Mutating a nanobody against a bacterial nucleotidyltransferase

A tryptophan on a helix was the most distinctive residue of the binding site on this target, a bacterial nucleotidyltransferase. A nanobody directed at the site was mutated in steps, each applied to the best design so far. All structures and outcomes were computed, and none was confirmed by experiment.

Target sequence: MTPDDDVPDLTAFESALSRLTDALAQSKSEWVRDASIQRFEFTIELAWKAVARFARREGIECVSPRQAFRAAFKLGWIEDDDVWLAMVEDRNFTSHTYNEGLAEQLYARLPRYQEAQSQLLERLRQLW

Starting nanobody: QVKLEESGGGLVQAGGSLRLSCAASGRTFSIFLMGWFRQTPGKERELVAAIIVKNGRTHYADSVKGRFTISRDNAKSTVYLQMNSLKPEDTAVYYCAAVLSGDVEDYWGPGTQVTVSS

The two are predicted to dock like this:
């Protein structure tokens, strides 16, 4: 049995992504939209930190989401750089002035974002 | 984590008014979204009103627009639902709900019964 201190923990990222997935499966409402956006922002926070932990095992230090996803792309852990750049740009949405039109646009992008994050989670699990 | 506790429910005649309160305790500064849902037997919970904490933007179900007002007392971490011109179809269990930044859980109160008699 291998001690867990040598393997980055993905439990938080997996749990958060599961909650985003559940939110996106609900019938659309302004509550579901706003909650899904918050869930997305939390999943991205956990995704880049997970990537950073795996990248450290490769000798790469990442101190921002952009650095982490750049490293992930170079290491072949993610394939679609454009989607991940879009997620990085969208990650602080609720910290800005909330605009309903922009929230609708972001919500429409969330299914594609959830799929990309699911693929990353699966890829990271395969690395250990 | 937060704990939500509703109050203010009861029996009222049609055309009357009630004010529901939802007191939050715990990590209340992390609350991003609060709202009220209601549920009648055999139906799914439906959103009644919601408020985004940071900017005060509100949303109302079409069935309550003009009659219900959601508001928040930031100092006490309490959300209110002022319910005017009540109708028998407003009869339901009303639940307070919250979404927190940096948390995966939806938070719900135990619910309070509102009954509007003819």
């Amino acid at each position: 049995m291998t001690p867990d201190d040598d393997v980055p923990d993905l439990t938080a990222f997996e749990s958060a992504l599961s909650r985003l997935t559940d939110a996106l499966a609900q019938s659309k409402s302004e509550w579901v939209r706003d909650a899904s956006i918050q869930r997305f922002e939390f999943t991205i926070e956990l995704a880049w930190k997970a990537v950073a932990r795996f990248a450290r095992r490769e000798g790469i230090e990442c101190v921002s989401p952009r650095q982490a996803f750049r490293a992930a792309f170079k290491l072949g852990w993610i394939e679609d750089d454009d989607v991940w750049l879009a997620m990085v740009e969208d990650r602080n949405f609720t910290s800005h002035t909330y605009n309903e039109g922009l929230a609708e646009q972001l919500y429409a992008r969330l299914p594609r974002y959830q799929e990309a994050q699911s693929q990353l989670l699966e890829r990271l699990r395969q690395l250990w | 984590q937060v704990k939500l506790e509703e109050s203010g429910g009861g029996l009222v005649q049609a055309g009357g008014s009630l004010r529901l309160s939802c007191a939050a305790s715990g990590r209340t500064f992390s609350i991003f979204l609060m709202g009220w849902f209601r549920q009648t037997p055999g139906k799914e919970r439906e959103l009644v009103a919601a408020i985004i904490v940071k900017n005060g933007r509100t949303h109302y179900a079409d069935s309550v627009k003009g009659r219900f007002t959601i508001s928040r007392d930031n100092a006490k971490s309490t959300v209110y639902l002022q319910m005017n011109s009540l109708k028998p179809e407003d009869t339901a269990v009303y639940y307070c709900a919250a979404v927190l930044s940096g948390d995966v859980e939806d938070y719900w109160g135990p619910g309070t019964q509102v009954t509007v008699s003819s």

Residues are numbered sequentially along each chain, without an antibody numbering scheme. In the starting model, target W31 lay against binder L33, F37, L47, A50, A97 and V99, drawn from the framework and the binding loops (CDRs). In CDR1, F32 rested on target D34, Q38 and T94. CDR2 reached target E30, S95, Y98 and E100, while CDR3 met target F42 and paired its acidic residues with target R19 and R39.

In step 1, S101→N + E105→P made the nanobody a much poorer predicted binder than the starting design. In CDR3, S101 had only grazed target Q38, but E105 had formed a salt bridge with target R19. The variant could not be placed reliably. Proline removes the charge and restricts the backbone, either of which may have mattered.

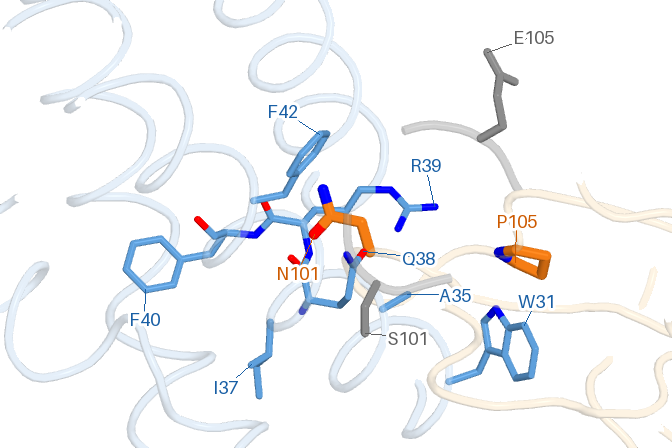
S101→N + E105→P laid onto the earlier pose near target Q38, R39 and F42, with old side chains gray, new ones orange and target residues blue. Only one of the repeated predictions is pictured each time, with dashes for its possible hydrogen bonds; a bond that most other predictions lack is treated as absent in the text.

In step 2, G35→L + L100→A hurt predicted binding severely. Binder G35 had been at the edge of target W31, and the L100 backbone had hydrogen-bonded to target Q38. No dependable pose emerged. Alanine can make the same backbone bond, so crowding of the tryptophan by the new leucine was a plausible cause.

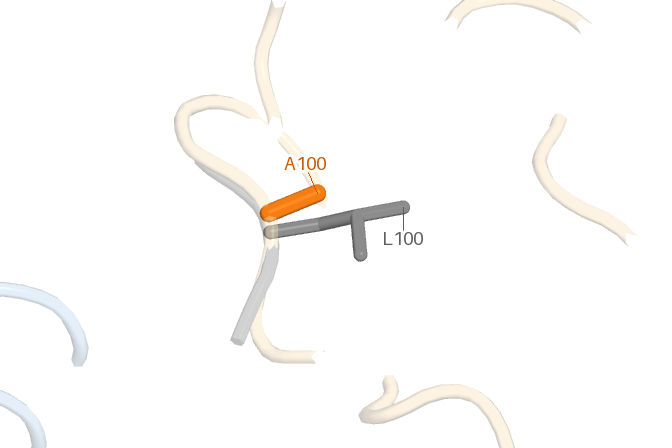
The binder's L100→A mutation.

In step 3, I52→H + D103→S left the nanobody a weaker binder in the model. Histidine kept the contact of I52 with target Y98 and added a hydrogen bond to target D34, while position 103 stayed marginal. Binder D106 gained a bond to target W31, but F32 parted from target T94 and L100 lost its bond to target Q38. These losses may have outweighed the gains.

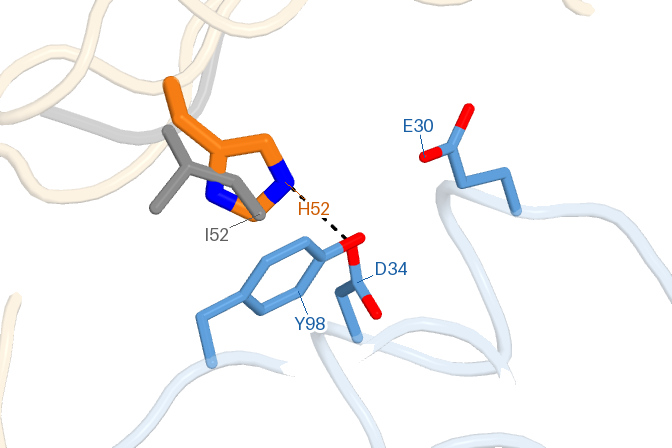
I52→H beside target E30, D34 and Y98.

The step 4 variant, F32→N + A97→P + L100→E + D103→E, was expected to bind far more weakly. It removed the aromatic ring lying on target D34, Q38 and T94, put proline beside target W31, and added negative charge near target Q38. It had no reliable pose, and no single mutation could be blamed.

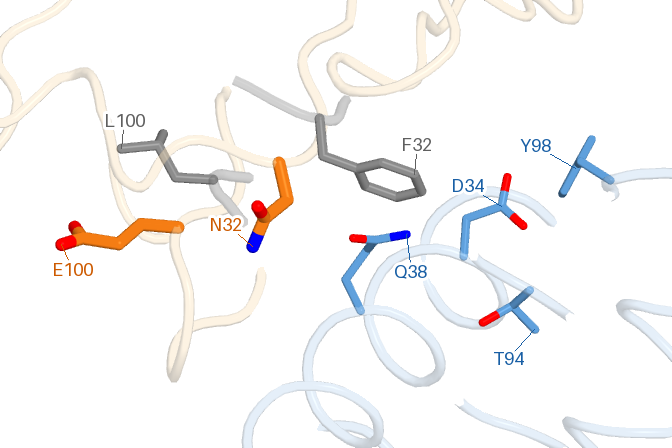
F32→N + L100→E with target D34, Q38, T94 and Y98.

In step 5, G35→Y + N55→R produced a much poorer predicted binder. Binder G35 and N55 had only brushed target W31 and Y98, respectively, yet the variant's placement became uncertain. As in step 2, a large side chain had replaced G35, suggesting that glycine was useful for the room it left.

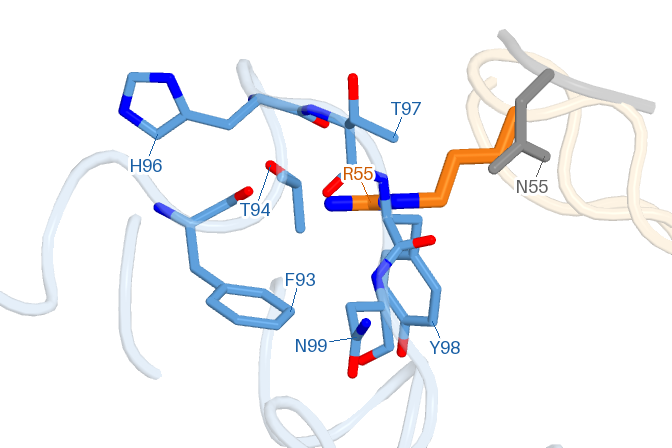
N55→R laid onto the earlier pose near target T97, Y98 and N99.

In step 6, F32→I + S101→R helped predicted binding. The pose shifted, and I32 kept only target Q38 among the former partners of phenylalanine. Where serine had made little contact, R101 lay against target F42 and bonded through its backbone to target R39. Binder L33 gained target D34 and A35, although V99 and L100 lost their hold on target Q38. The new packing may have more than repaid the losses, and both mutations were carried forward.

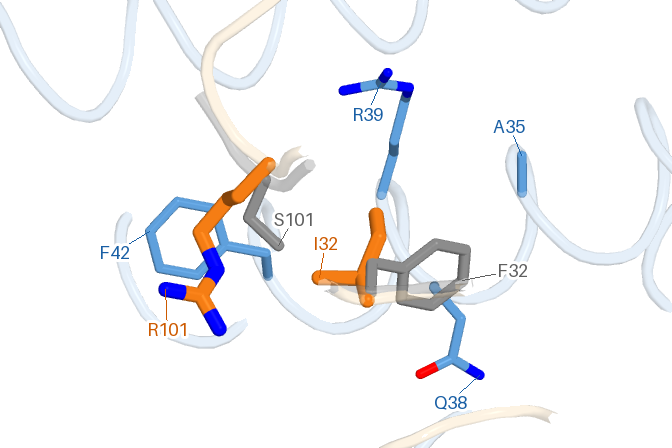
F32→I + S101→R near target Q38, R39 and F42, with the old binder laid onto the new pose.

In step 7, I52→H + G102→R left a weaker predicted binder than the step 6 design. Position 52 traded target Q38 for a hydrogen bond to target D34. Glycine 102 had skimmed target R19, whereas arginine reached target F42 and formed a salt bridge with target E45, close to the positive target K49. The pose moved, separating binder L33 from target D34 and A35 and breaking a salt bridge between binder K54 and target E41, which may have cost more than was gained.

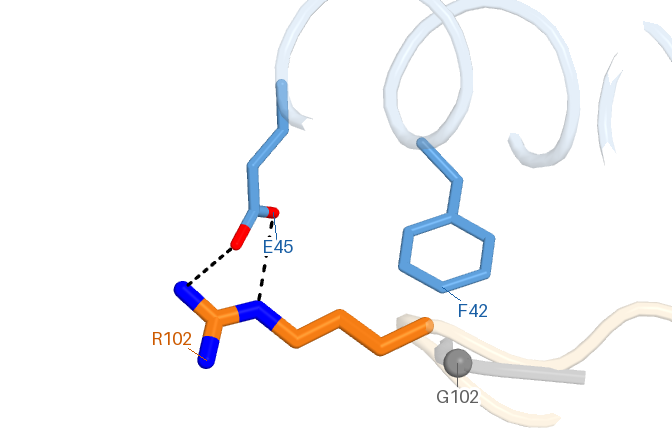
G102→R near target F42 and E45, with the old binder laid onto the new pose.

The step 8 variant, M34→S + G56→D + R101→G + D103→E, was expected to bind far more weakly. Positions 101 and 103 kept their backbone bonds to target R39, but glycine gave up the packing on target F42. Positions 34 and 56 had little or no target contact before or after. Methionine 34 usually points into a nanobody's core, so disturbed loop support was another possible cause.

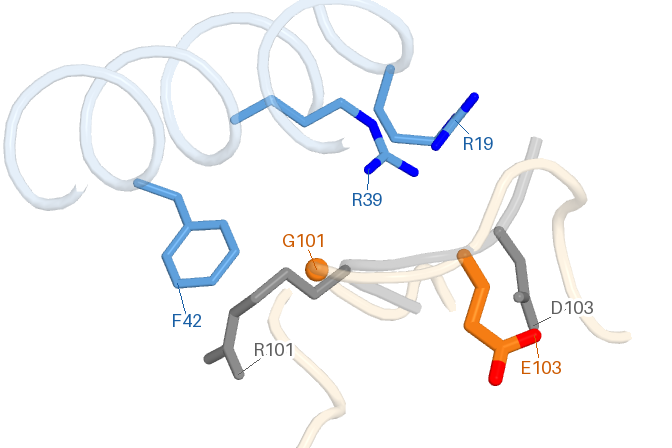
R101→G + D103→E with target R19, R39 and F42.

In step 9, G102→R + E105→D made the nanobody a poorer predicted binder. Arginine gained packing on target F42, and neither acid at position 105 held a steady contact in this pose. The contacts did not explain the decline.

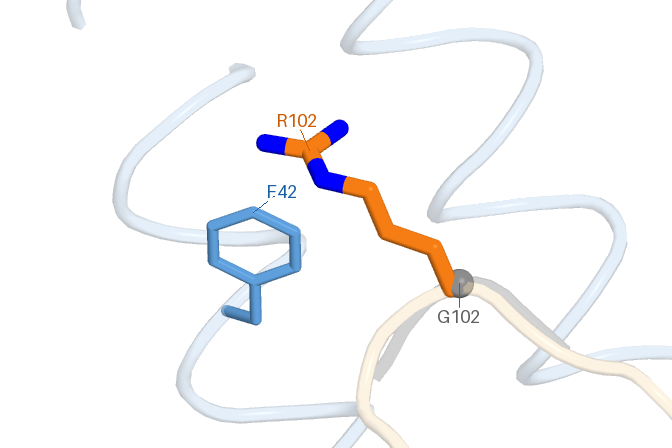
G102→R beside target F42.

In step 10, I52→S + R101→S hurt predicted binding. S52 stayed against target Q38 and added a hydrogen bond to it, and S101 preserved the contacts of arginine with target R39 and F42. The visible loss lay elsewhere, in the salt bridge from binder K54 to target E41, so the smaller side chains may have acted indirectly.

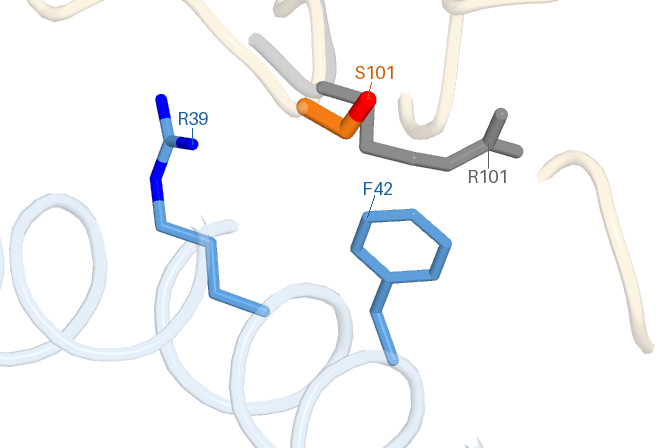
R101→S beside target R39 and F42.

In step 11, I52→K + A97→L left the nanobody a far weaker binder in the model. I52 had rested on target Q38 and A97 on target W31, and the variant found no trustworthy pose. Leucine may have crowded the tryptophan, or the charge of lysine may have been costly to bury.

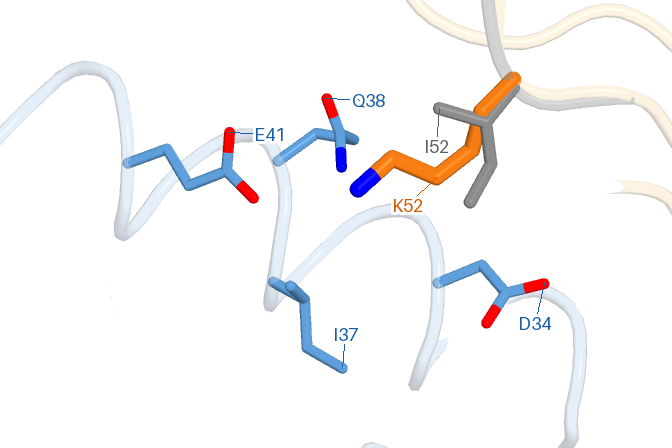
I52→K laid onto the earlier pose near target D34, Q38 and E41.

The step 12 variant, R57→Y + G102→R, was expected to bind more tightly than the best design so far, still that of step 6. Tyrosine kept the contact of R57 with target Y98, extended it to target N99 and hydrogen-bonded to target E100. R102 settled on target F42, while binder H59 lost its bond to target E30. Since G102→R had appeared in two poorer variants, the ring and hydroxyl of tyrosine offered a tempting explanation, but neither mutation was tested alone. Both were kept.

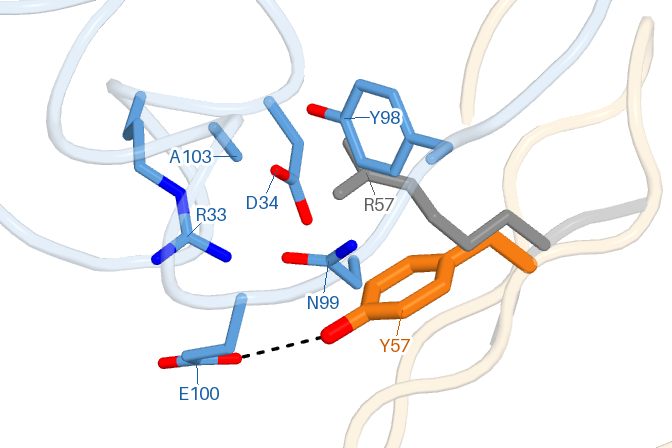
R57→Y beside target Y98, N99 and E100.

In step 13, I52→V + N55→M gave a poorer predicted binder than the step 12 design. The shorter valine retained target D34 and Q38 but no longer reached target Y98. Methionine spread along target residues 94 to 97 at the price of the hydrogen bond from N55 to the target T94 backbone, and binder Y57 lost its bond to target E100. Nonpolar contact seemed a poor substitute for these bonds.

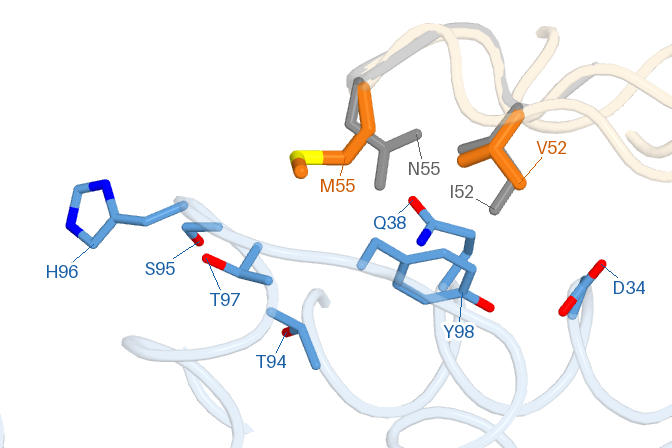
I52→V + N55→M with target D34, Q38 and T94 through Y98.

In step 14, A98→W + R101→E was roughly neutral for predicted binding and was not adopted. Position 98 lost only a glancing contact with target W31. Glutamate kept the packing on target F42 and the backbone bond to target R39, adding another to target R19. Elsewhere, binder I32 gained target R39 and R102 left target F42. Tolerance of the charge reversal suggested that position 101 did not depend on positive charge.

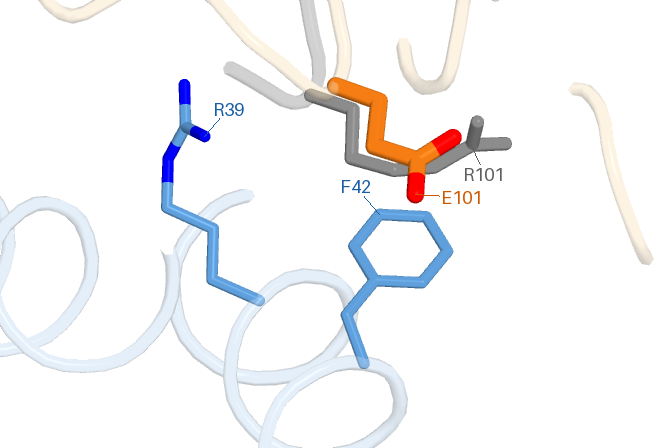
R101→E beside target R39 and F42.

In step 15, I52→R + K54→R left a much weaker predicted binder. Where isoleucine had simply packed, R52 formed salt bridges with target D34 and E100 but approached the positive target R33. Position 54 exchanged its salt bridge with target E41 for a bond to the target S95 backbone. As the pose shifted, binder L33 lost target D34 and A35, and N55 lost target T94. Repulsion and displacement may have outweighed the new charge pairs.

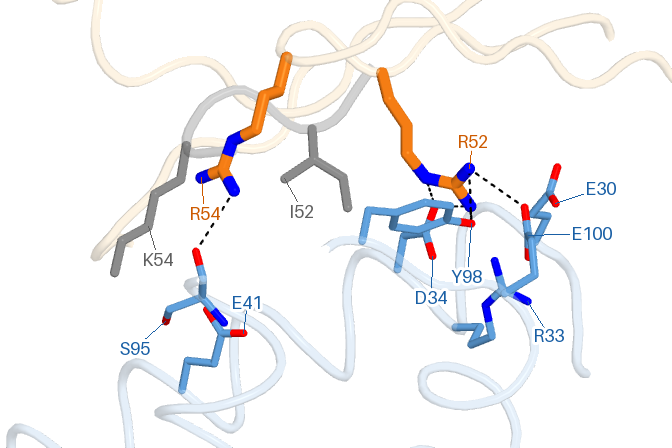
I52→R + K54→R with target R33, D34, E41, S95 and E100.

The step 16 variant, G35→V + K54→R, was expected to bind far more weakly. It altered the lysine paired with target E41 and placed a branched side chain near target W31, and no convincing pose resulted. Crowding at position 35 again fitted, although K54→R had also been part of the large decline in step 15.

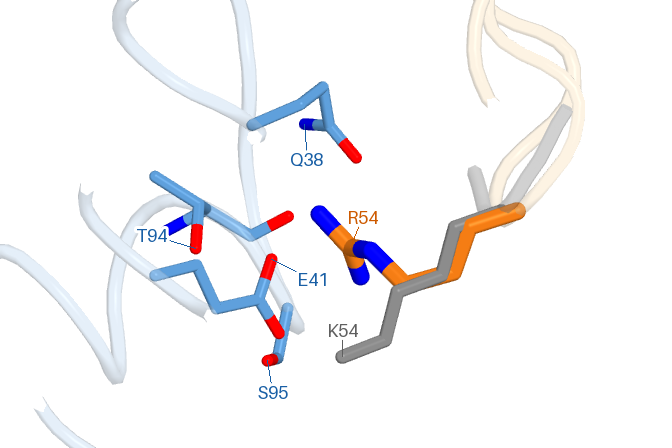
K54→R laid onto the earlier pose near target E41, T94 and S95.

In step 17, I32→A + Y57→L + D103→N + D106→Q made the nanobody a much poorer predicted binder. A32 still touched target Q38, and Q106 still bonded to target W31. Leucine kept the packing on target Y98 and N99 but had no hydroxyl for target E100. Binder positions 100 and 103 lost backbone bonds to target R39, though V104 gained one. Removing acids near that arginine may have added to the damage.

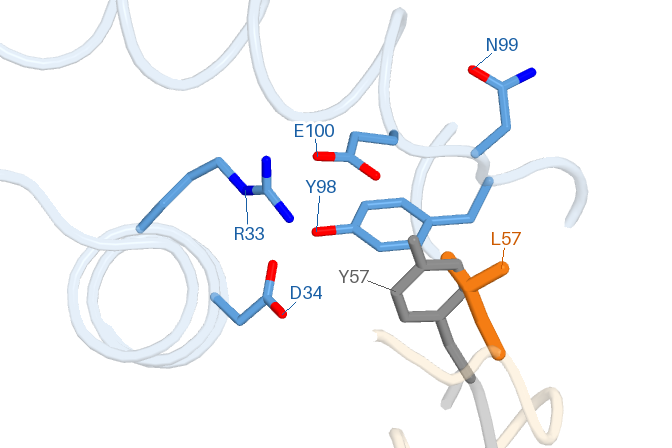
Y57→L beside target Y98, N99 and E100.

In step 18, I32→F + I52→H + V53→W + N55→D helped predicted binding, and all were kept. The restored F32 again covered target D34, Q38 and T94. H52 hydrogen-bonded to target D34 while staying against target Y98, and position 55 moved its bond from the backbone of target T94 to that of target Y98. Position 53 still made no steady contact. The pose shifted, restoring the contacts of binder V99 and L100 with target Q38, while K54 lost target E41 and L33 lost target D34 and A35. Those lost contacts were thus dispensable in this pose. Histidine had accompanied declines in steps 3 and 7, so its value probably depended on its neighbors.

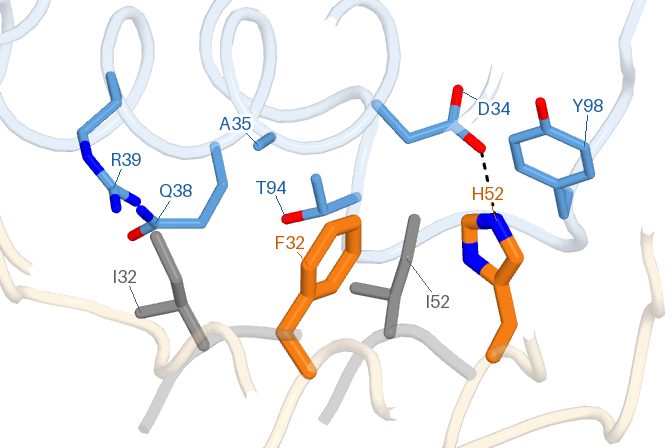
I32→F + I52→H with target D34, Q38, T94 and Y98.

The step 18 design was the best overall, with a confidently modelled interface and far better predicted binding than the start. It carried I52→H + V53→W + N55→D + R57→Y + S101→R + G102→R.

Final nanobody: QVKLEESGGGLVQAGGSLRLSCAASGRTFSIFLMGWFRQTPGKERELVAAIHWKDGYTHYADSVKGRFTISRDNAKSTVYLQMNSLKPEDTAVYYCAAVLRRDVEDYWGPGTQVTVSS

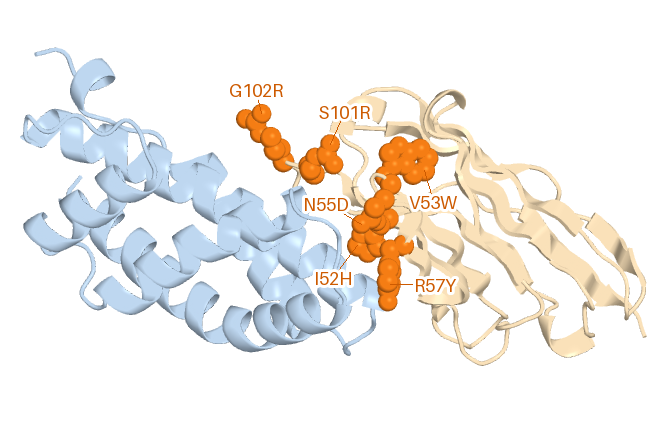
The final complex, with the target pale blue, the binder pale orange and side chains that differ from the start as orange spheres.

The predictions favored a binder that housed target W31 among nonpolar side chains at positions 33, 37, 47, 50, 97 and 99, with G35 and A97 left small. Position 32 suited a substantial hydrophobic residue against target Q38. Around target D34, Y98 and E100, the favored combination joined packing with hydrogen bonding, through H52, D55 and Y57. In CDR3, it combined backbone bonds to target R19, Q38 and R39, packing by R102 and V104 on target F42, and complementary charges: binder R102 with target E45, E105 with target R19, and D106 with target R39.

The predictions disfavored variants with bulk at binder position 35 or 97, proline at 97 or 105, a long positive side chain at 52, or arginine at 54. Because every mutation was made alongside others, these preferences applied most securely to the combinations in which they appeared.